User: What chemical problem does this site on a glycosyltransferase family 2 protein from Xanthomonas oryzae pose for an antibody Fv?

The target sequence is: MDRPRILHCITVYNGRAFVPPAIESALRLDQQEAQIDVLVLDDASPEPGWSEELSAFCKERGVMYYCTPRNLGIPRNVSLGMLTAVKRGYDYVVISNSDVLYPET

The starting Fv is: VH: EVQLQQSGAELVRAGSSVKMSCKASGYDDDFYNINWVKQRPGQGLEWIGYIFTEFGDTKYNEKFKGKTTLTVDKSSSTAYMQLRSLTSEDSAVYFCARNDPFTSSNGFDYWGQGTTLTVSS VL: DISMTQGTSSLSARLGDRVTISCRASQDIYNNLNWYQQKPDGTVSLLIYYANKLQSGVPSRFSGSGSGTDYSLTISTLEQEDIATYFCQQGYSYPWTFGGGTKLEIK

Structure prediction before any mutation:
Amino acid sequence: MDRPRILHCITVYNGRAFVPPAIESALRLDQQEAQIDVLVLDDASPEPGWSEELSAFCKERGVMYYCTPRNLGIPRNVSLGMLTAVKRGYDYVVISNSDVLYPET
Amino acid sequence: EVQLQQSGAELVRAGSSVKMSCKASGYDDDFYNINWVKQRPGQGLEWIGYIFTEFGDTKYNEKFKGKTTLTVDKSSSTAYMQLRSLTSEDSAVYFCARNDPFTSSNGFDYWGQGTTLTVSS
Amino acid sequence: DISMTQGTSSLSARLGDRVTISCRASQDIYNNLNWYQQKPDGTVSLLIYYANKLQSGVPSRFSGSGSGTDYSLTISTLEQEDIATYFCQQGYSYPWTFGGGTKLEIK
Repeated sequence: MDRPRILHCITVYNGRAFVPPAIESALRLDQQEAQIDVLVLDDASPEPGWSEELSAFCKERGVMYYCTPRNLGIPRNVSLGMLTAVKRGYDYVVISNSDVLYPET
Repeated sequence: EVQLQQSGAELVRAGSSVKMSCKASGYDDDFYNINWVKQRPGQGLEWIGYIFTEFGDTKYNEKFKGKTTLTVDKSSSTAYMQLRSLTSEDSAVYFCARNDPFTSSNGFDYWGQGTTLTVSS
Repeated sequence: DISMTQGTSSLSARLGDRVTISCRASQDIYNNLNWYQQKPDGTVSLLIYYANKLQSGVPSRFSGSGSGTDYSLTISTLEQEDIATYFCQQGYSYPWTFGGGTKLEIK
């Protein structure tokens, strides 16, 4: 098919207040010209209960979710998203860093 | 072609342990879960747990947590399941099956042929 | 744990019939439902994922429908090779669980 497949990765570390709106915004993007799948990459968020809540939120909306077993840091979490896009045959990857809890990056 | 090749049937005594294998081929496999599923004769399917091959992290059904150990050897693309303290309740066919953790429904898209375990007294 | 109930354990139908197999979850699983076929020789394969998406290589006579807690697998025109046991499975919440199966026979 001629519509490109895009993987939209949203990297997450904590961010309970900001992450759900970011996911909702990503789901509202117009898909006339592309097939967009959303993947949330949770970098082992330490906030108790948050990763479980986020996983359920994603699954309720058909959003892909993966939580690393340990904190990989932003560069390695981004690399995981890019590698996923290659291994799953996406034409393009978009990476949103919606983790506002790490301002030095 | 994607294939999961399981080790052969086992006949073992109660109280012993067994280790069965699931070898993956036909794809670059280090970004998938390998799941294990139990089926007793005339009964349904029970999910035991998975191991994610890239990081080796595991998730167990609590029912099986003290009974089973899941491991993977990335160099041979082989996942293993060890069952310990065997009883007649462990007699079953055990399947390995893969799922893509980067999907929302977690469907098991490829299954091994199953390994029959018979536990004798 | 989320229990998955298939209300019919055994079903007989004729070649060419339209067959529907039901599955009910004990809570909303948000379309995180998968359907499997187990042939008489024990071989298991995925038919439908995410409630209504057809797995690659599966004949188009198979379809899935439903939402919330109630889901269905439909075979539009039953064929001899469709003799099997059909299982639903939820992938929403751990532990992942299966329905009890529906054995389909041809009369």

Model: The binder must cover a hydrophobic patch while accommodating the charges around it. Target L39 and Y66, on strands, and L80 and L83, on a helix, supply the nonpolar surface, bordered by basic K59, K87 and R88 and acidic E60. All structures and outcomes here are computed rather than measured, so real binding may differ.

Binder residues carry HC or LC for heavy or light chain, and the others belong to the target. Numbering is sequential along each chain.

User: Would you expect D to M at HC position 57 to help this binder engage the target?

Model: No, it should greatly hinder engagement. HC D57, in CDR-H2, rests against target P69. Methionine could suit a proline neighbor, but this design has no reliable pose, so the contacts leave the loss unexplained.

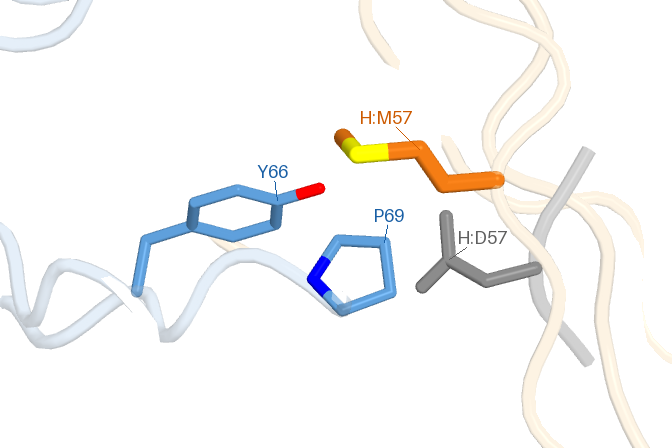
HC D to M at position 57 near target Y66 and P69, with the old side chain gray, the new one orange and target residues blue. Here and below, any dashes link polar atoms that lie close in one sampled model; some don't hold up in repeat predictions, and the text doesn't count them.

User: How would Y to N at LC position 92 change the interaction?

Model: It is predicted to weaken it sharply. LC Y92, in CDR-L3, lies against K59 and E60 and hydrogen-bonds to both, reaching K59 through its backbone. Asparagine may be too short for this starting arrangement, though no dependable pose emerges to confirm that.

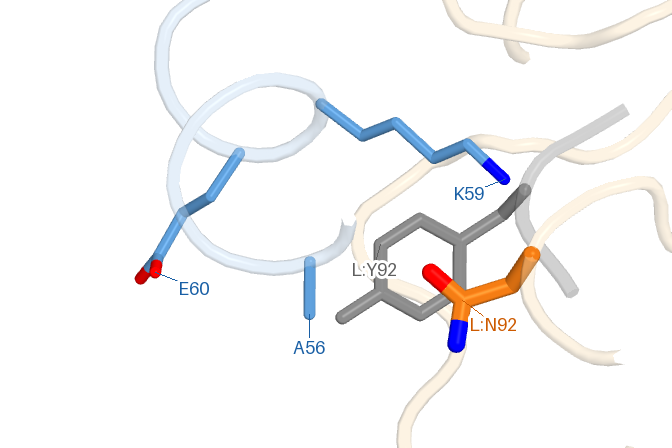
LC Y to N at position 92, with target A56, K59 and E60.

User: Is the binder worse than the starting design after F to Y at HC position 52?

Model: Yes, it is expected to bind worse. HC F52, in CDR-H2, touches Y66. An added hydroxyl may be unwelcome there, but the new pose is too uncertain to tell. The starting sequence remains the working design.

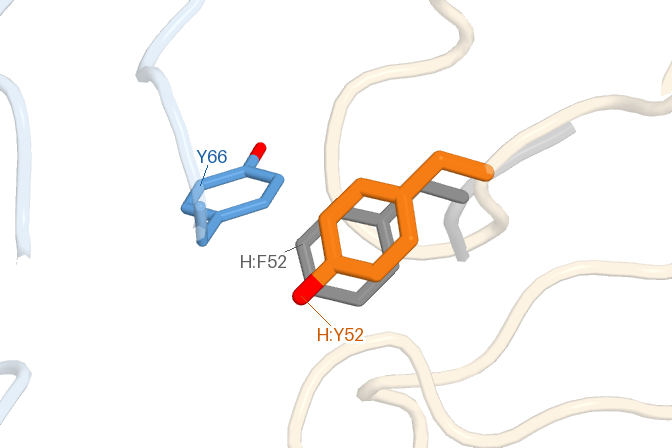
HC F to Y at position 52, with target Y66.

User: True or false: with Y to R at LC position 30, the binder no longer binds as well as the working design.

Model: False; it is predicted to bind better. LC Y30, in CDR-L1, only leans on E60, whereas arginine forms a salt bridge with it and touches A56. That charge pairing plausibly helps. The pose also shifts: HC F55 trades Y66 and P69 for R76 and L80, HC F31 gains T84, and HC Y32 leaves R88. This becomes the working design.

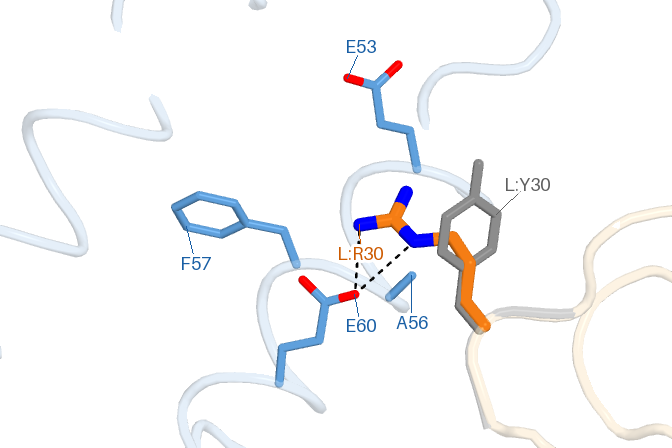
LC Y to R at position 30, with target E53, A56, F57 and E60, and the old binder overlaid on the new pose.

User: Does F to I at HC position 52 make this a weaker binder?

Model: Yes, weaker in the prediction. Isoleucine touches P69 instead of Y66, while HC D57 loses P69 and HC F31 moves from T84 to Y66. Hydrophobicity alone seems insufficient, and a flat, nonpolar ring may fit Y66 better.

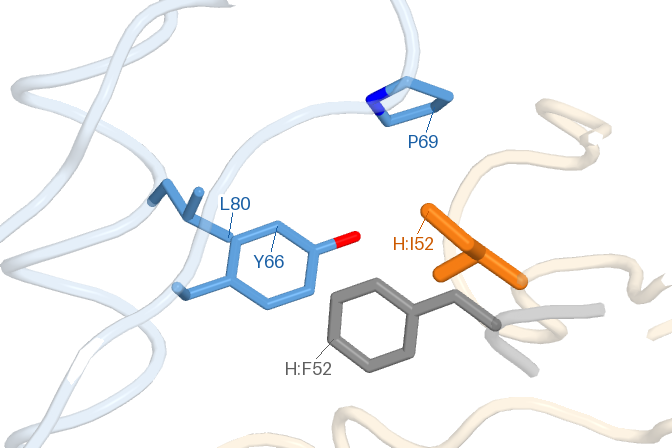
HC F to I at position 52, with target Y66, P69 and L80.

User: Would you expect F to Y at HC position 102 to help engagement?

Model: No, it should hinder it. HC F102, in CDR-H3, nestles among L39, M64, Y66, T84 and R88, with a backbone hydrogen bond to Y65. Tyrosine keeps all this and adds a hydrogen bond to T84, so the contacts do not explain the loss. Perhaps burying the hydroxyl costs more than that bond repays.

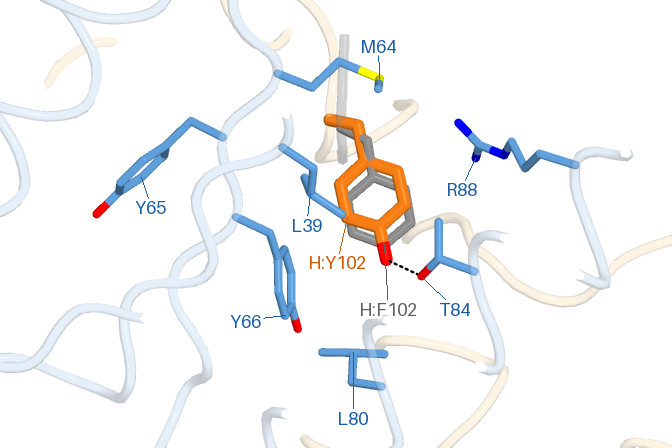
HC F to Y at position 102, with target L39, M64, Y65, Y66, L80, T84 and R88.

User: How would HC Y to F at position 50 and P to K at 101, with LC R to V at 30 and Y to F at 50, change the interaction?

Model: They are expected to weaken it greatly. LC V30 touches E60 but cannot form the salt bridge. HC position 50 loses its faint contact with C67, and LC position 50 leaves K59, while HC K101 meets Y66 as proline does. The pose shifts, separating HC F55 and HC D57 from R76 and breaking the hydrogen bond from LC N32 to K59. No single substitution can be blamed.

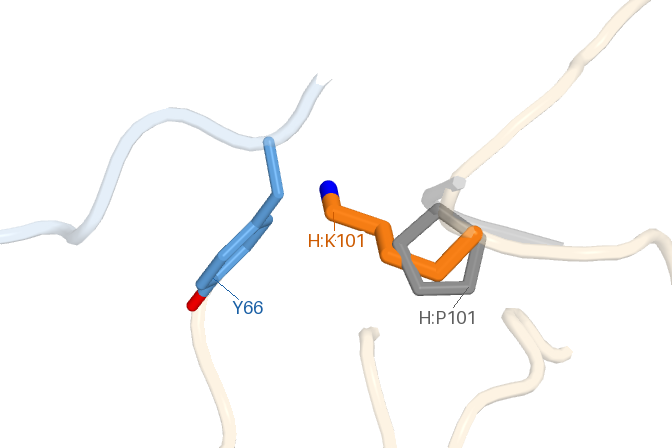
HC P to K at position 101, with target Y66.

User: With LC R30 now in place, is the binder worse after F to Y at HC position 52?

Model: Yes, it is predicted to bind far worse. Phenylalanine still contacts Y66 in the working design, and tyrosine again yields no trustworthy pose. Together with the isoleucine result, this suggests that the position prefers an aromatic ring without a polar tip.

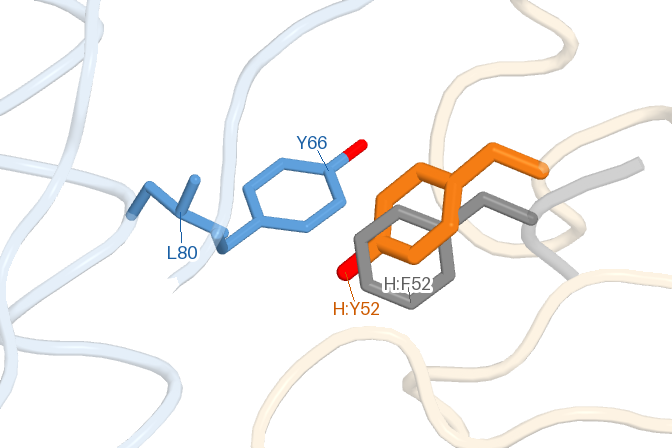
HC F to Y at position 52, with target Y66 and L80.

User: True or false: with F to H at HC position 31, the binder no longer binds as well as the working design.

Model: False; it should bind about as well. HC F31, in CDR-H1, covers L80, L83, T84 and K87, and its backbone hydrogen-bonds to R88. Histidine gives up L80 and R88 but hydrogen-bonds to T84. Elsewhere, HC D28 gains a salt bridge with K87, HC F102 swaps M64 for L80, and HC F52 leaves Y66. Gains and losses may cancel, and the working design keeps phenylalanine.

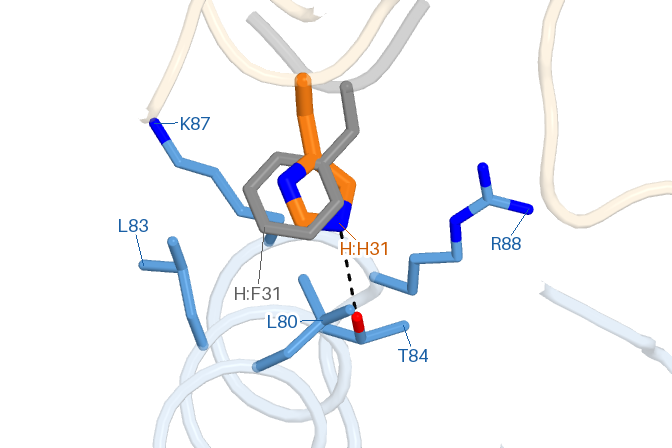
HC F to H at position 31, with target L80, L83, T84, K87 and R88.

User: Do HC F to L at position 31, S to K at 104 and S to Y at 105, with LC G to D at 91, make this a weaker binder?

Model: No, a stronger one is predicted. LC D91 forms a salt bridge with K59, which glycine only grazes. HC Y105 lies against K59 and hydrogen-bonds to its backbone, where serine has no stable contact. HC position 104 moves from K59 to G62 and M64. HC L31 keeps most of phenylalanine's contacts, while HC F102 picks up L80. Surrounding K59 looks chemically favorable, but the credit cannot be divided. All four substitutions enter the working design.

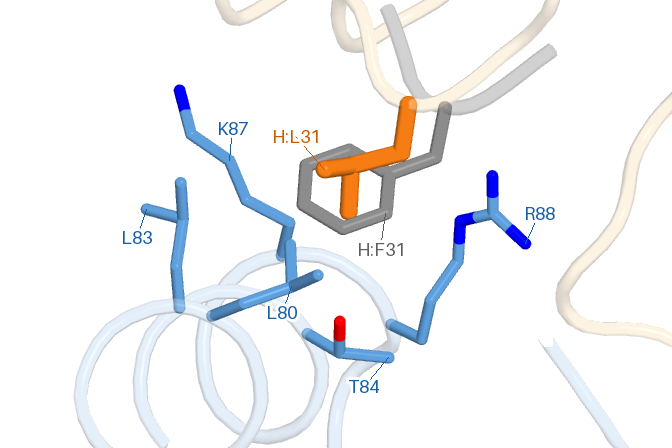
HC F to L at position 31, with target L80, L83, T84, K87 and R88.

User: Would you expect N to S at HC position 33 to help engagement?

Model: Yes, it should help. HC N33, in CDR-H1, just brushes Y66, and serine makes no lasting contact. HC Y50, HC F55 and HC K104 lose P69, L72 and M64 respectively, so the contacts do not account for the gain. A smaller side chain might let neighboring loops settle. Serine joins the working design.

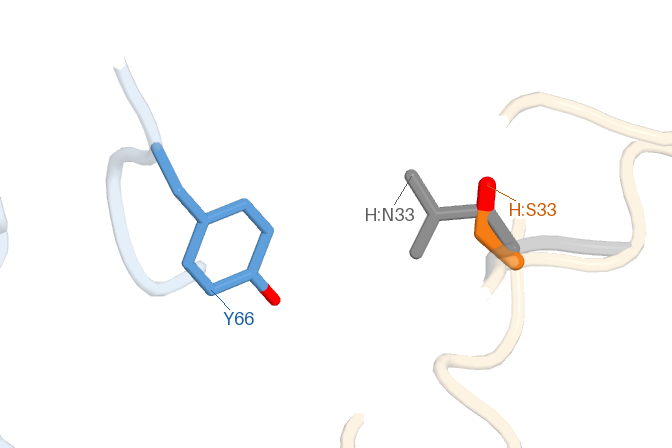
HC N to S at position 33, with target Y66.

User: How would HC D to E at position 100 and Y to V at 105, with LC Y to W at 50 and Y to N at 92, change the interaction?

Model: They would likely weaken it. HC V105 loses tyrosine's hold on K59, and the salt bridges from LC R30 to E60 and HC D57 to R70 disappear. HC E100 still pairs with R88, LC W50 adds A56 to its K59 contact, and LC N92 touches E52 as tyrosine now does. The lost polar contacts may outweigh the gains, but no substitution is isolated.

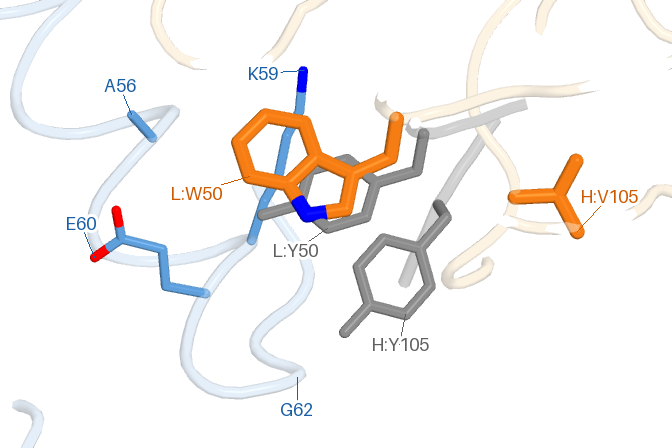
LC Y to W at position 50 and HC Y to V at position 105, with target A56, K59, E60 and G62.

User: Is the binder worse than the working design after L to V at HC position 31?

Model: Yes, it is modelled to bind worse. Leucine contacts L83, T84, K87 and R88, with a backbone hydrogen bond to R88. Valine only skims K87 and R88, and nearby salt bridges rearrange. It seems too short to reach the helix surface that leucine, phenylalanine and histidine all cover.

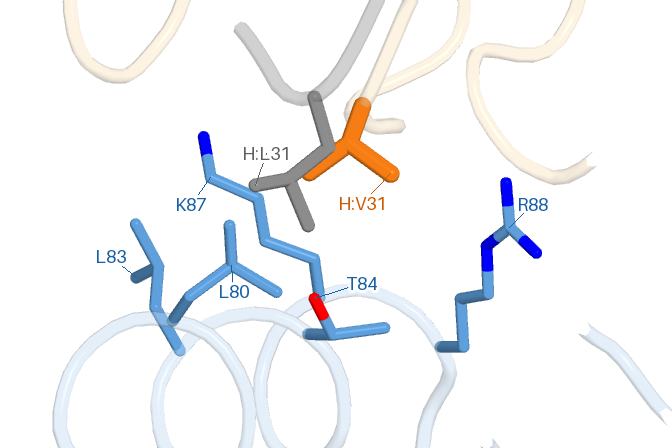
HC L to V at position 31, with target L80, L83, T84, K87 and R88.

User: True or false: with D to N at HC position 100, the binder no longer binds as well as the working design.

Model: True, it is expected to bind less well. In CDR-H3, the salt bridge from HC D100 to R88 becomes a neutral hydrogen bond. HC D30 replaces HC D29 in pairing with R88, and HC L31 loses its backbone bond to that arginine. Since asparagine is similar in size to aspartate, the missing charge probably matters.

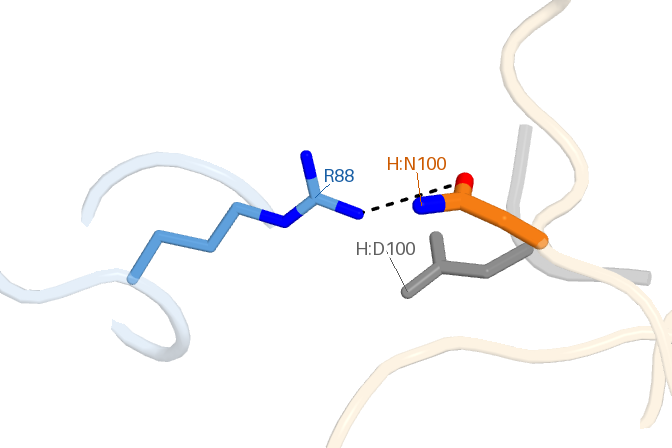
HC D to N at position 100, with target R88.

User: Do HC P to A at position 101, with LC R to Q at 30, N to S at 32 and Y to W at 92, make this a weaker binder?

Model: Yes, much weaker by prediction. LC Q30 loses the E60 salt bridge, LC S32 loses the K59 hydrogen bond, and HC A101 hardly reaches Y66, which proline contacts. LC W92 spreads from E52 onto E53 and A56, but that extra coverage apparently cannot offset the combined losses.

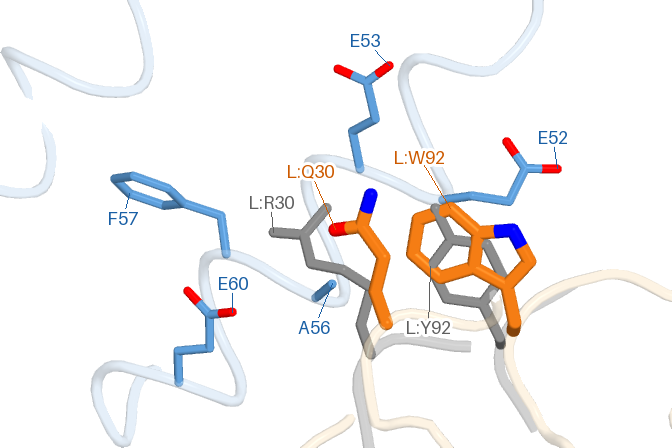
LC Y to W at position 92 and LC R to Q at position 30, with target E52, E53, A56, F57 and E60.

User: Which design is best overall?

Model: The working design with HC L31, S33, K104 and Y105, plus LC R30 and D91. It is predicted to bind far better than the start, with a confidently modelled interface.

Its sequence is: VH: EVQLQQSGAELVRAGSSVKMSCKASGYDDDLYSINWVKQRPGQGLEWIGYIFTEFGDTKYNEKFKGKTTLTVDKSSSTAYMQLRSLTSEDSAVYFCARNDPFTKYNGFDYWGQGTTLTVSS VL: DISMTQGTSSLSARLGDRVTISCRASQDIRNNLNWYQQKPDGTVSLLIYYANKLQSGVPSRFSGSGSGTDYSLTISTLEQEDIATYFCQQDYSYPWTFGGGTKLEIK

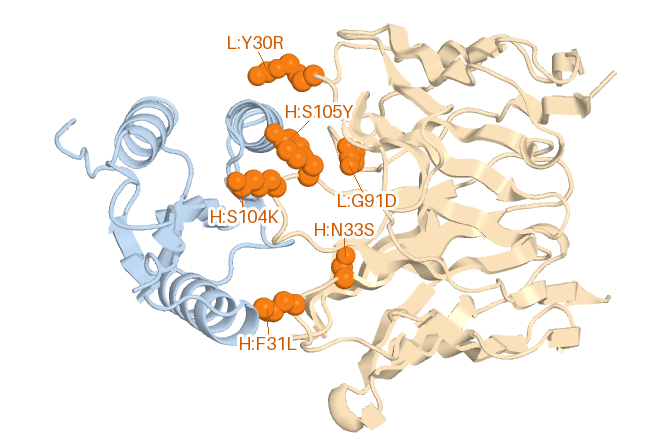
The final complex, with the target pale blue, the binder pale orange and side chains that differ from the start as orange spheres.

User: What does this target want from a binder?

Model: The predictions favor a nonpolar center ringed by complementary charges. Phenylalanines at HC 52 and 102 cover Y66 and L80, with HC F102 also reaching L39 and T84. HC 31 needs enough reach for L83 and T84, as leucine has, and serine is preferred to asparagine at HC 33.

At the rim, they favor aspartate at HC 100 for R88, aspartate at HC 57 for R70 and R76, and arginine at LC 30 for E60. LC D91, LC N32 and HC Y105 surround K59, although their separate contributions are unknown.

They disfavor tyrosine at HC 52 or 102, isoleucine at HC 52, a short side chain like valine at HC 31, and neutral replacements for the charges at HC 57, HC 100 and LC 30.